# Shaping a minibinder against peptidase M15A

The starting design is a 76-residue minibinder with three helices. It rests its third helix and the preceding loop against the target, the C-terminal region of peptidase M15A.

Target sequence: MKRPYTGNKDGAAAGEHPQLTALMKELFKAYNPALWNNGSWGVRNMRGKESLSVHATGRACDISWRNMGDGKRGVAKGGRKYAMAAMDYLVKHADELGIEMIIDYFPAPHGRAAKCDRDMAWQKYTKETVHGAPNGDWFHVEVDGKKSSEQIKAVFVANPPAQVVVGA

Starting design: QLTDDERDRLKRRALREARPEVANIENLSEAELRKLLALIPPLPGGYADTANWTPAQIRQRIKQFVDGNEEYIRSV

In silico complex, binder last:
């Protein structure tokens, strides 16, 4: 259902929200080693004088399928399929998980976003609204700060993520 | 010649073996910190110039990455 979008309105936090921690633990357990945590709380503060991003609130994480081997942008074998499966899961269960936003930096022309105030409907960006699209090898997820760790785990127990078929 | 997957596994293994150093991160020299930082992927969104980072910024990135990727690192 349509839900109000919080964004950065709750201000800076002292660390990562427990809801996000629980979500990332379950998501990475489901898709290990294809998906990995490339930054949550405080990542943008380390890059200098950015305005308050949702990362500063402790409710956002960047999730990557980039191969770590050479540090260049790329796609691990089948990694995009894992990223698509993860984003589909987050959209499908967005109300129960408290998902507010997903930004996918991969598709042309300028990435795409799903927001809770549009019931997680995907919309492609036709202008350069976000930095790093297209062909970005990560996606950005935001939670509402309203779910407990137990509520997050219960969603994954009731709805085991499907295995991703890669190769062939 | 190493594939990207082989380089990834080597970096993850090196991070796993560096757990004692990460536990002692406040006592590492800047050179030791930058050696660990080289095992961690650059931040998303392109710019990865860490030359101007302070030791405190390097420690924060290392700790957050290792703590946030415990299962990913362990599974190597």

In the binder's loop, P41 leans on target W36, the P42 backbone hydrogen-bonds to target N38, and P44 nestles among target N38, D62 and W138. From helix 3, R61 hydrogen-bonds to target N38, while Q64 and N69 bond to the target backbone at W41 and N37, respectively. Binder F65 covers target W36, E71 meets target N32, and Y72 lies across target P33 and W36.

All structures and outcomes here are computed predictions, and none comes from a laboratory measurement. Each step makes substitutions in the template, meaning the best binder design so far.

1. What do R7G and F65R do, when R7 grazes target D70 and F65 covers target W36? The variant underperforms the template in silico and cannot be placed reliably on the target. Trading an aromatic contact for a charge may be costly, and glycine may loosen helix 1.

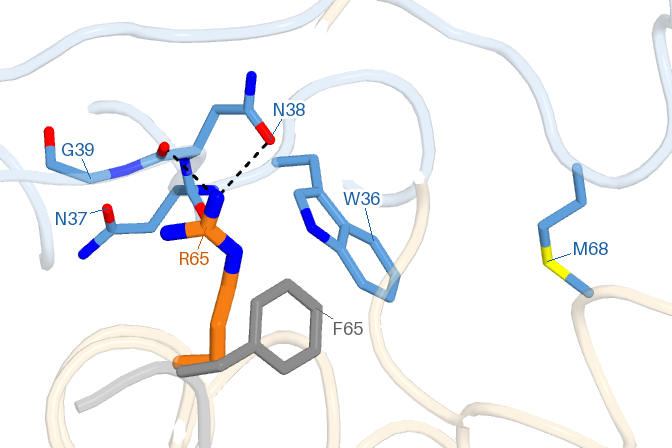
F65R is shown near target W36, N37 and N38, with the old side chain gray, the new one orange and target residues blue. Throughout, dashed lines are the polar contacts of just the one model drawn; the text follows the consensus of the predictions, so the two can differ.

2. How do L15I and E71D fare, given that L15 has no stable partner and E71 rests against target N32? They perform about level with the template, which stays. I15 brushes target M68, and binder D8 gains a hydrogen bond to that residue's backbone. The shorter D71 hardly reaches target N32, so small gains and losses may cancel.

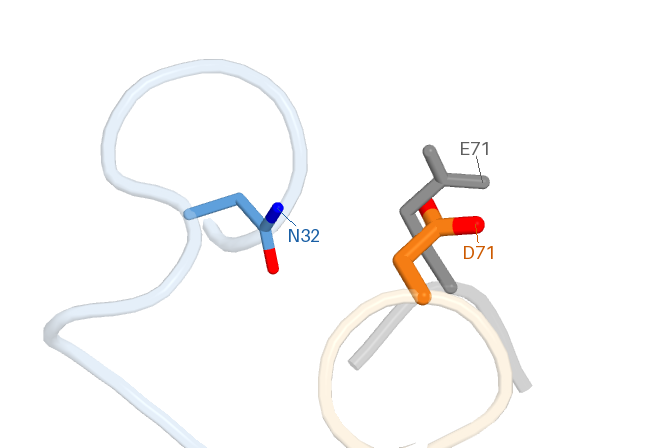
E71D is shown beside target N32.

3. What follows from R61Q and Q64W, which replace hydrogen bonders to target N38 and the W41 backbone? In silico, the pair underperforms the template, leaving the binder's position uncertain. Glutamine has less reach than arginine, and tryptophan is much bulkier than glutamine, so either could disturb this polar patch.

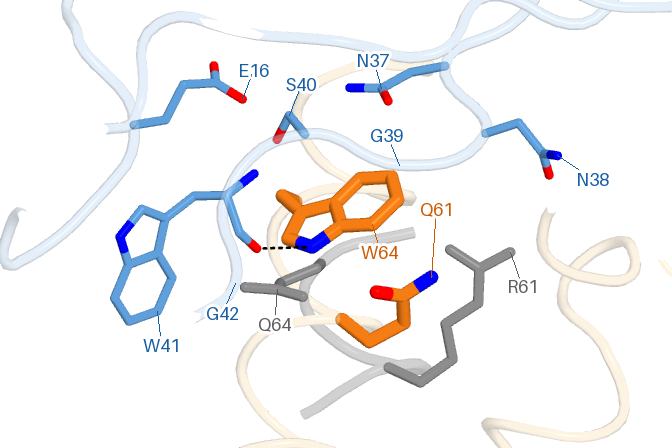
R61Q and Q64W appear with target N38, S40 and W41.

4. What about Q57Y and R61N, where Q57 has no regular contact and R61 bonds to target N38? This variant underperforms in silico, with no dependable placement. Losing R61 is common to this step and the previous one, which suggests that its hydrogen bond matters, though neither isolates it.

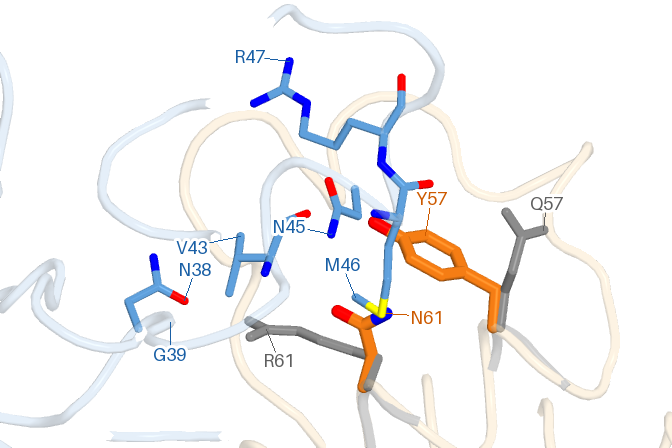
Q57Y and R61N are overlaid on the template's pose near target N38, N45 and R47.

5. How does the design take L43F, G68N and Y72R? L43 skims target N38, G68 skims target F28 and N37, and Y72 lies on target P33 and W36. The template outperforms this variant in silico. No clear arrangement emerges; arginine may suit that nonpolar patch poorly, but the added bulk elsewhere could also be responsible.

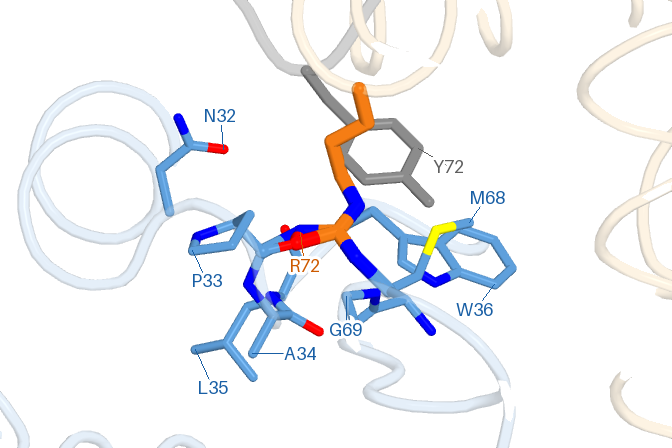
Y72R is shown with target P33, W36 and M68.

6. What happens with D4G, L39N and L43E, when D4 sits near the like-charged target D70, L39 lacks a steady partner and L43 brushes target N38? The result underperforms in silico and has no settled pose. Any relief of repulsion may be outweighed by less stable helices, though the contacts leave the cause open.

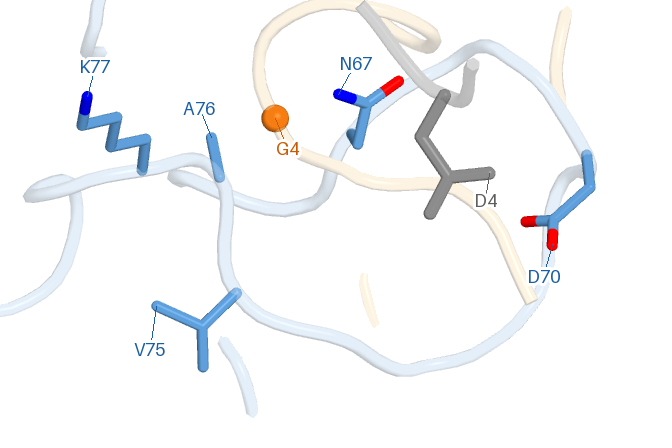
D4G is overlaid on the template's pose near target N67, D70 and K77.

7. What comes of G45M and Y47D, where G45 lightly touches target R47, H131 and W138, and Y47 grazes target R47? The predicted performance is essentially unchanged, and the template is kept. M45 settles against target R47 and H131, while D47 finds no lasting partner, so one substitution may offset the other.

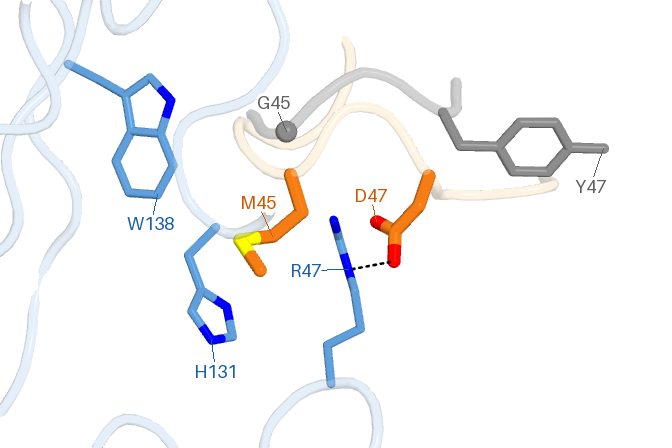
G45M and Y47D appear with target R47, H131 and W138.

8. How do L43R and Y72M fare, replacing a faint contact with target N38 and a ring lying on target P33 and W36? The variant outperforms the template by a wide margin in silico and replaces it. M72 rests on target M68, and binder D8 and R12 gain hydrogen bonds to the target backbone at M68 and P33, respectively. Engaging helix 1 may help, although R43 sits near the like-charged target R44. Neither substitution can be credited alone.

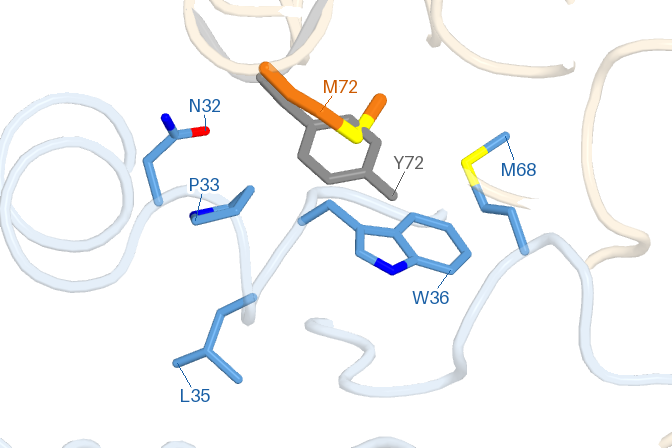
Y72M is shown among target P33, W36 and M68.

9. What do G45P, A48I and Q57D bring, when G45 skims target R47, R73 and W138 and the other positions have no firm contact? In silico, this combination underperforms badly, and the binder cannot be confidently positioned. The old contacts are too slight to explain why.

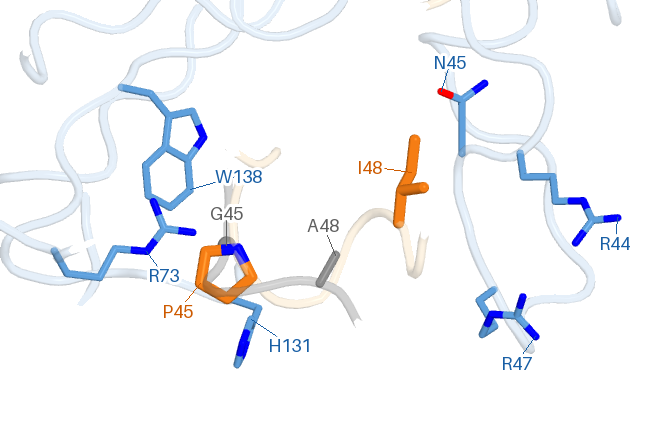
G45P and A48I appear near target R44, H131 and W138.

10. What if Q57D comes with M72Y, where Q57 is unengaged and M72 rests on target M68? The variant greatly underperforms in silico, with no reliable pose. Losing the flexible methionine's contact may matter in this setting, but the new charge at binder position 57 cannot be ruled out.

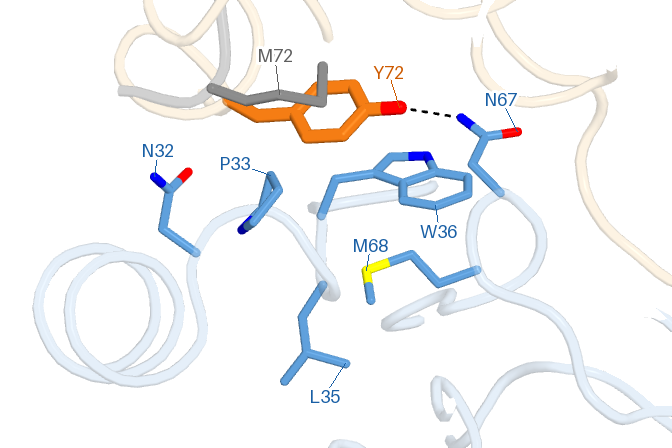
M72Y is shown with target P33, W36 and M68.

11. And what if Q57D comes with G68S, where Q57 is unengaged and G68 just reaches target F28 and N37? This pair outperforms in silico and becomes the template. S68 fits against target N37 and hydrogen-bonds to it, while D57 has no steady partner. Binder Q60 gains a bond to the target W41 backbone and Q64 gains bonds to target S40, though R12 loses its bond to target P33. The small hydroxyl plausibly helps seat helix 3.

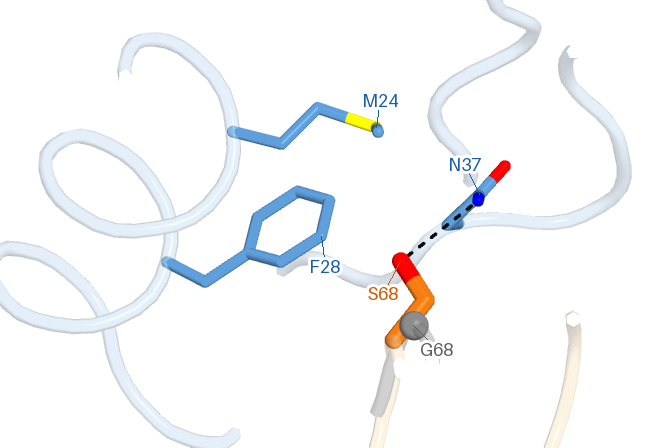
G68S is shown beside target M24, F28 and N37.

12. What is the effect of R43Q and M72Y? In the current template, R43 bonds to the target N38 backbone, lies against target G39 and forms a salt bridge with target D62, while still near target R44. M72 now covers target P33 and W36. The variant underperforms heavily in silico. Y72 keeps the methionine's partners, but Q43 only brushes target N38 and G39, and Q60 loses its bond to target W41. The missing arginine seems the likelier cause.

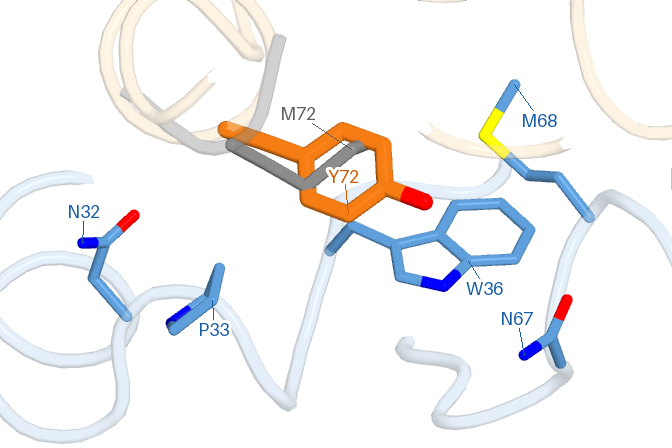
M72Y appears with target P33, W36, N67 and M68.

13. How does M72Y fare alongside G45P, with M72 on target P33 and W36, and G45 skimming target R47, H131 and W138? Together they outperform the template in silico and are carried forward. P45 presses on target W138, and Y72 spans target P33, W36 and N67. Binder Y47 gains hydrogen bonds to target H55 and D62, R43 moves clear of target R44, and P44 leaves target N38. Proline may hold the loop in a useful shape. Both substitutions also occur in earlier losing variants, so context appears to matter.

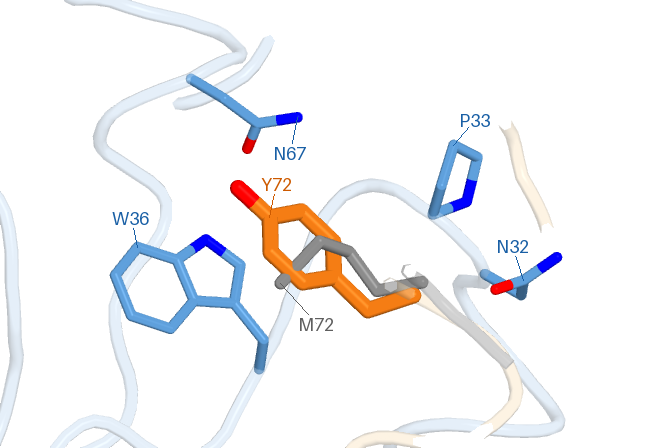
M72Y is shown with target N32, P33, W36 and N67.

14. What do P42K, Y47L and Q64F do? The P42 backbone bonds to target N38, Y47 to target H55 and D62, and Q64 to target S40 and W41. In silico the variant underperforms severely, and its placement is unresolved. Leucine and phenylalanine side chains cannot form those hydrogen bonds, and lysine may slacken the loop, so each could contribute.

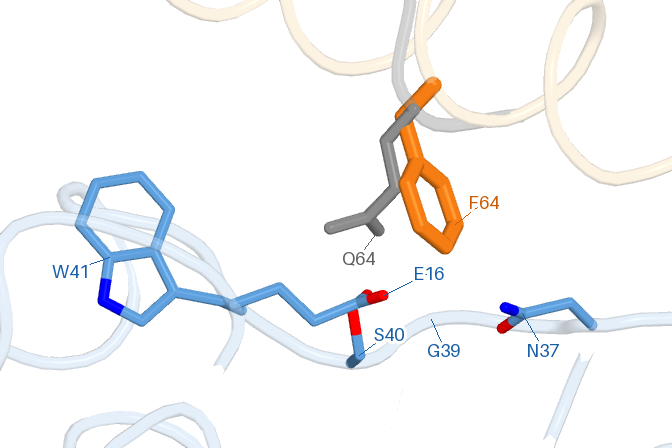
Q64F is shown near target G39, S40 and W41.

15. What about R43E and P44K, where R43 engages target N38, G39 and D62, and P44 sits against target D62 and W138? The template outperforms this variant in silico. E43 forms a salt bridge with target R44, and K44 forms one with target D62 while keeping the proline's partners. However, Y47 loses its bonds to target H55 and D62, so the new charge pairs apparently fail to repay the network they displace.

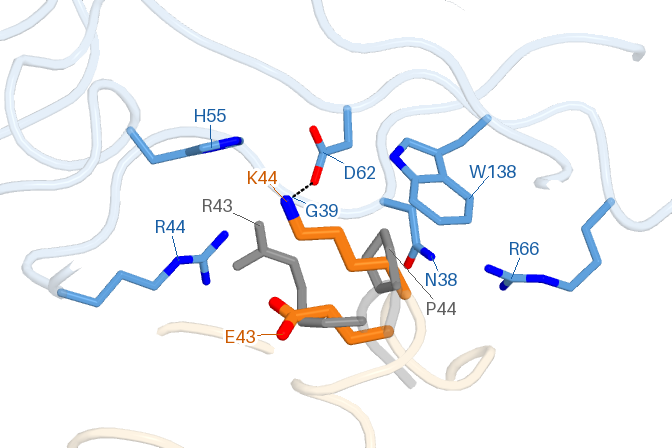
R43E and P44K appear with target R44, H55, D62 and W138.

16. How do A48I, W53Y and E71L fare, when A48 lacks a stable contact, W53 grazes target R44, and E71 skims target F28, K29 and N32? The variant outperforms in silico and takes over as template. I48 leans on target R44 and L71 on target K29, while Y53 has no steady partner. P44 regains target N38 and P45 adds target G132, although R43 loses its hold on target G39 and D62, and Y47 its bond to target H55. The aliphatic side chains may suit the hydrocarbon stems of arginine and lysine.

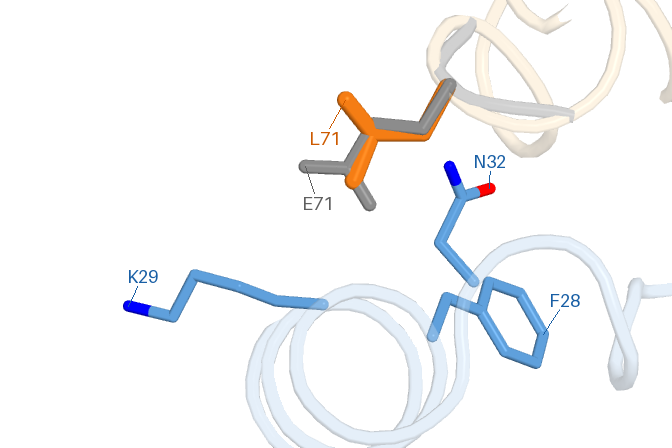
E71L is shown beside target F28, K29 and N32.

17. What follows from R9L, P45N and L71Y, with R9 unengaged, P45 against target G132 and W138, and L71 against target K29? This set underperforms sharply in silico. L9 stays unengaged, N45 meets target H131 and W138, Y71 spreads over target F28, K29 and N32, and R43 regains target G39. Yet Y47 loses its bond to target D62, while D57 and Y72 lose their packing against target R44 and P33, respectively. A looser loop or the larger ring may shift the binder.

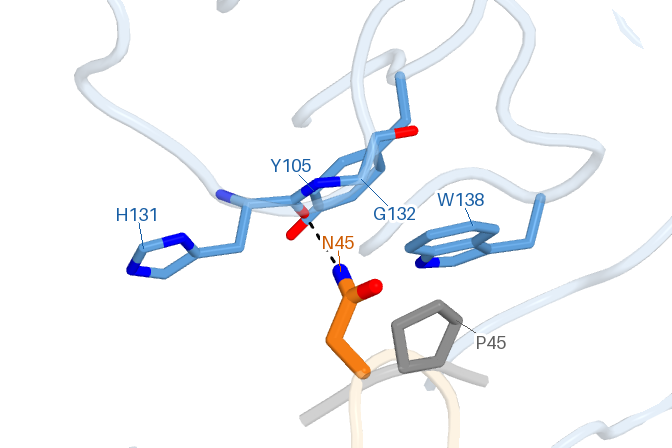
P45N appears with target H131, G132 and W138.

18. What happens with L71S and S75R, where L71 rests on target K29 and S75 on target P33? In silico, the template far outperforms the variant. S71 only grazes target N32, R75 bonds to the target N67 backbone, and D57 no longer lies against target R44. The added hydrogen bond probably cannot make up for the lost packing.

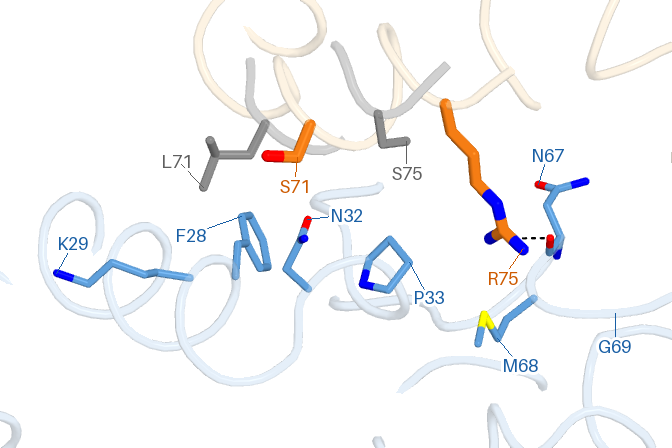
L71S and S75R are shown with target K29, N32, P33 and N67.

The best design comes from step 16 and far outperforms the start in silico, with a confidently predicted interface. It carries L43R, G45P, A48I, W53Y, Q57D, G68S and E71L, with tyrosine restored at position 72.

Final design: QLTDDERDRLKRRALREARPEVANIENLSEAELRKLLALIPPRPPGYIDTANYTPADIRQRIKQFVDSNELYIRSV

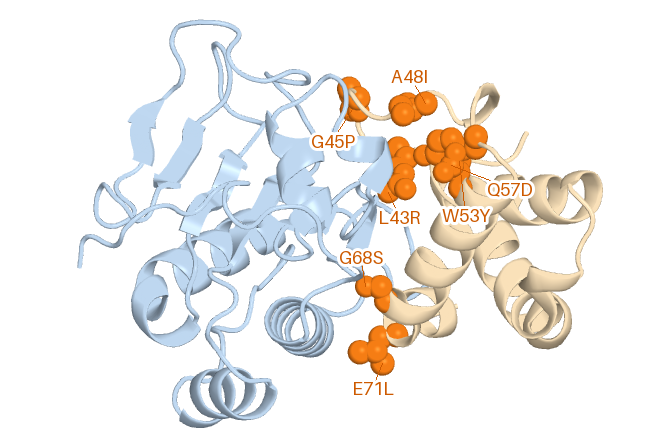
The final complex shows the target in pale blue, the binder in pale orange and side chains that differ from the start as orange spheres.

Against this target, the predictions favor a proline-rich binder loop, with P41 on target W36, the P42 backbone bonded to target N38, and P44 and P45 against target W138. Nearby, they favor a hydrogen-bonding Y47 at target D62 and an aliphatic I48 at target R44, which also forms a salt bridge with binder D57. Arginine appears preferred at binder position 43, although its contacts vary.

Along helix 3, the predictions favor polar side chains at Q60, R61, Q64, S68 and N69, which hydrogen-bond along target N37, N38, S40 and W41. Beside them belong largely nonpolar ones: F65 on target W36, leucine at 71 on target K29, and tyrosine or methionine at 72, depending on context, over target P33 and W36.

The predictions argue against bulky aromatics at binder position 64, shorter side chains at 61, arginine at 65 or 72, and new polar contacts that displace established ones. Because every step combines substitutions, these preferences for single positions remain inferences.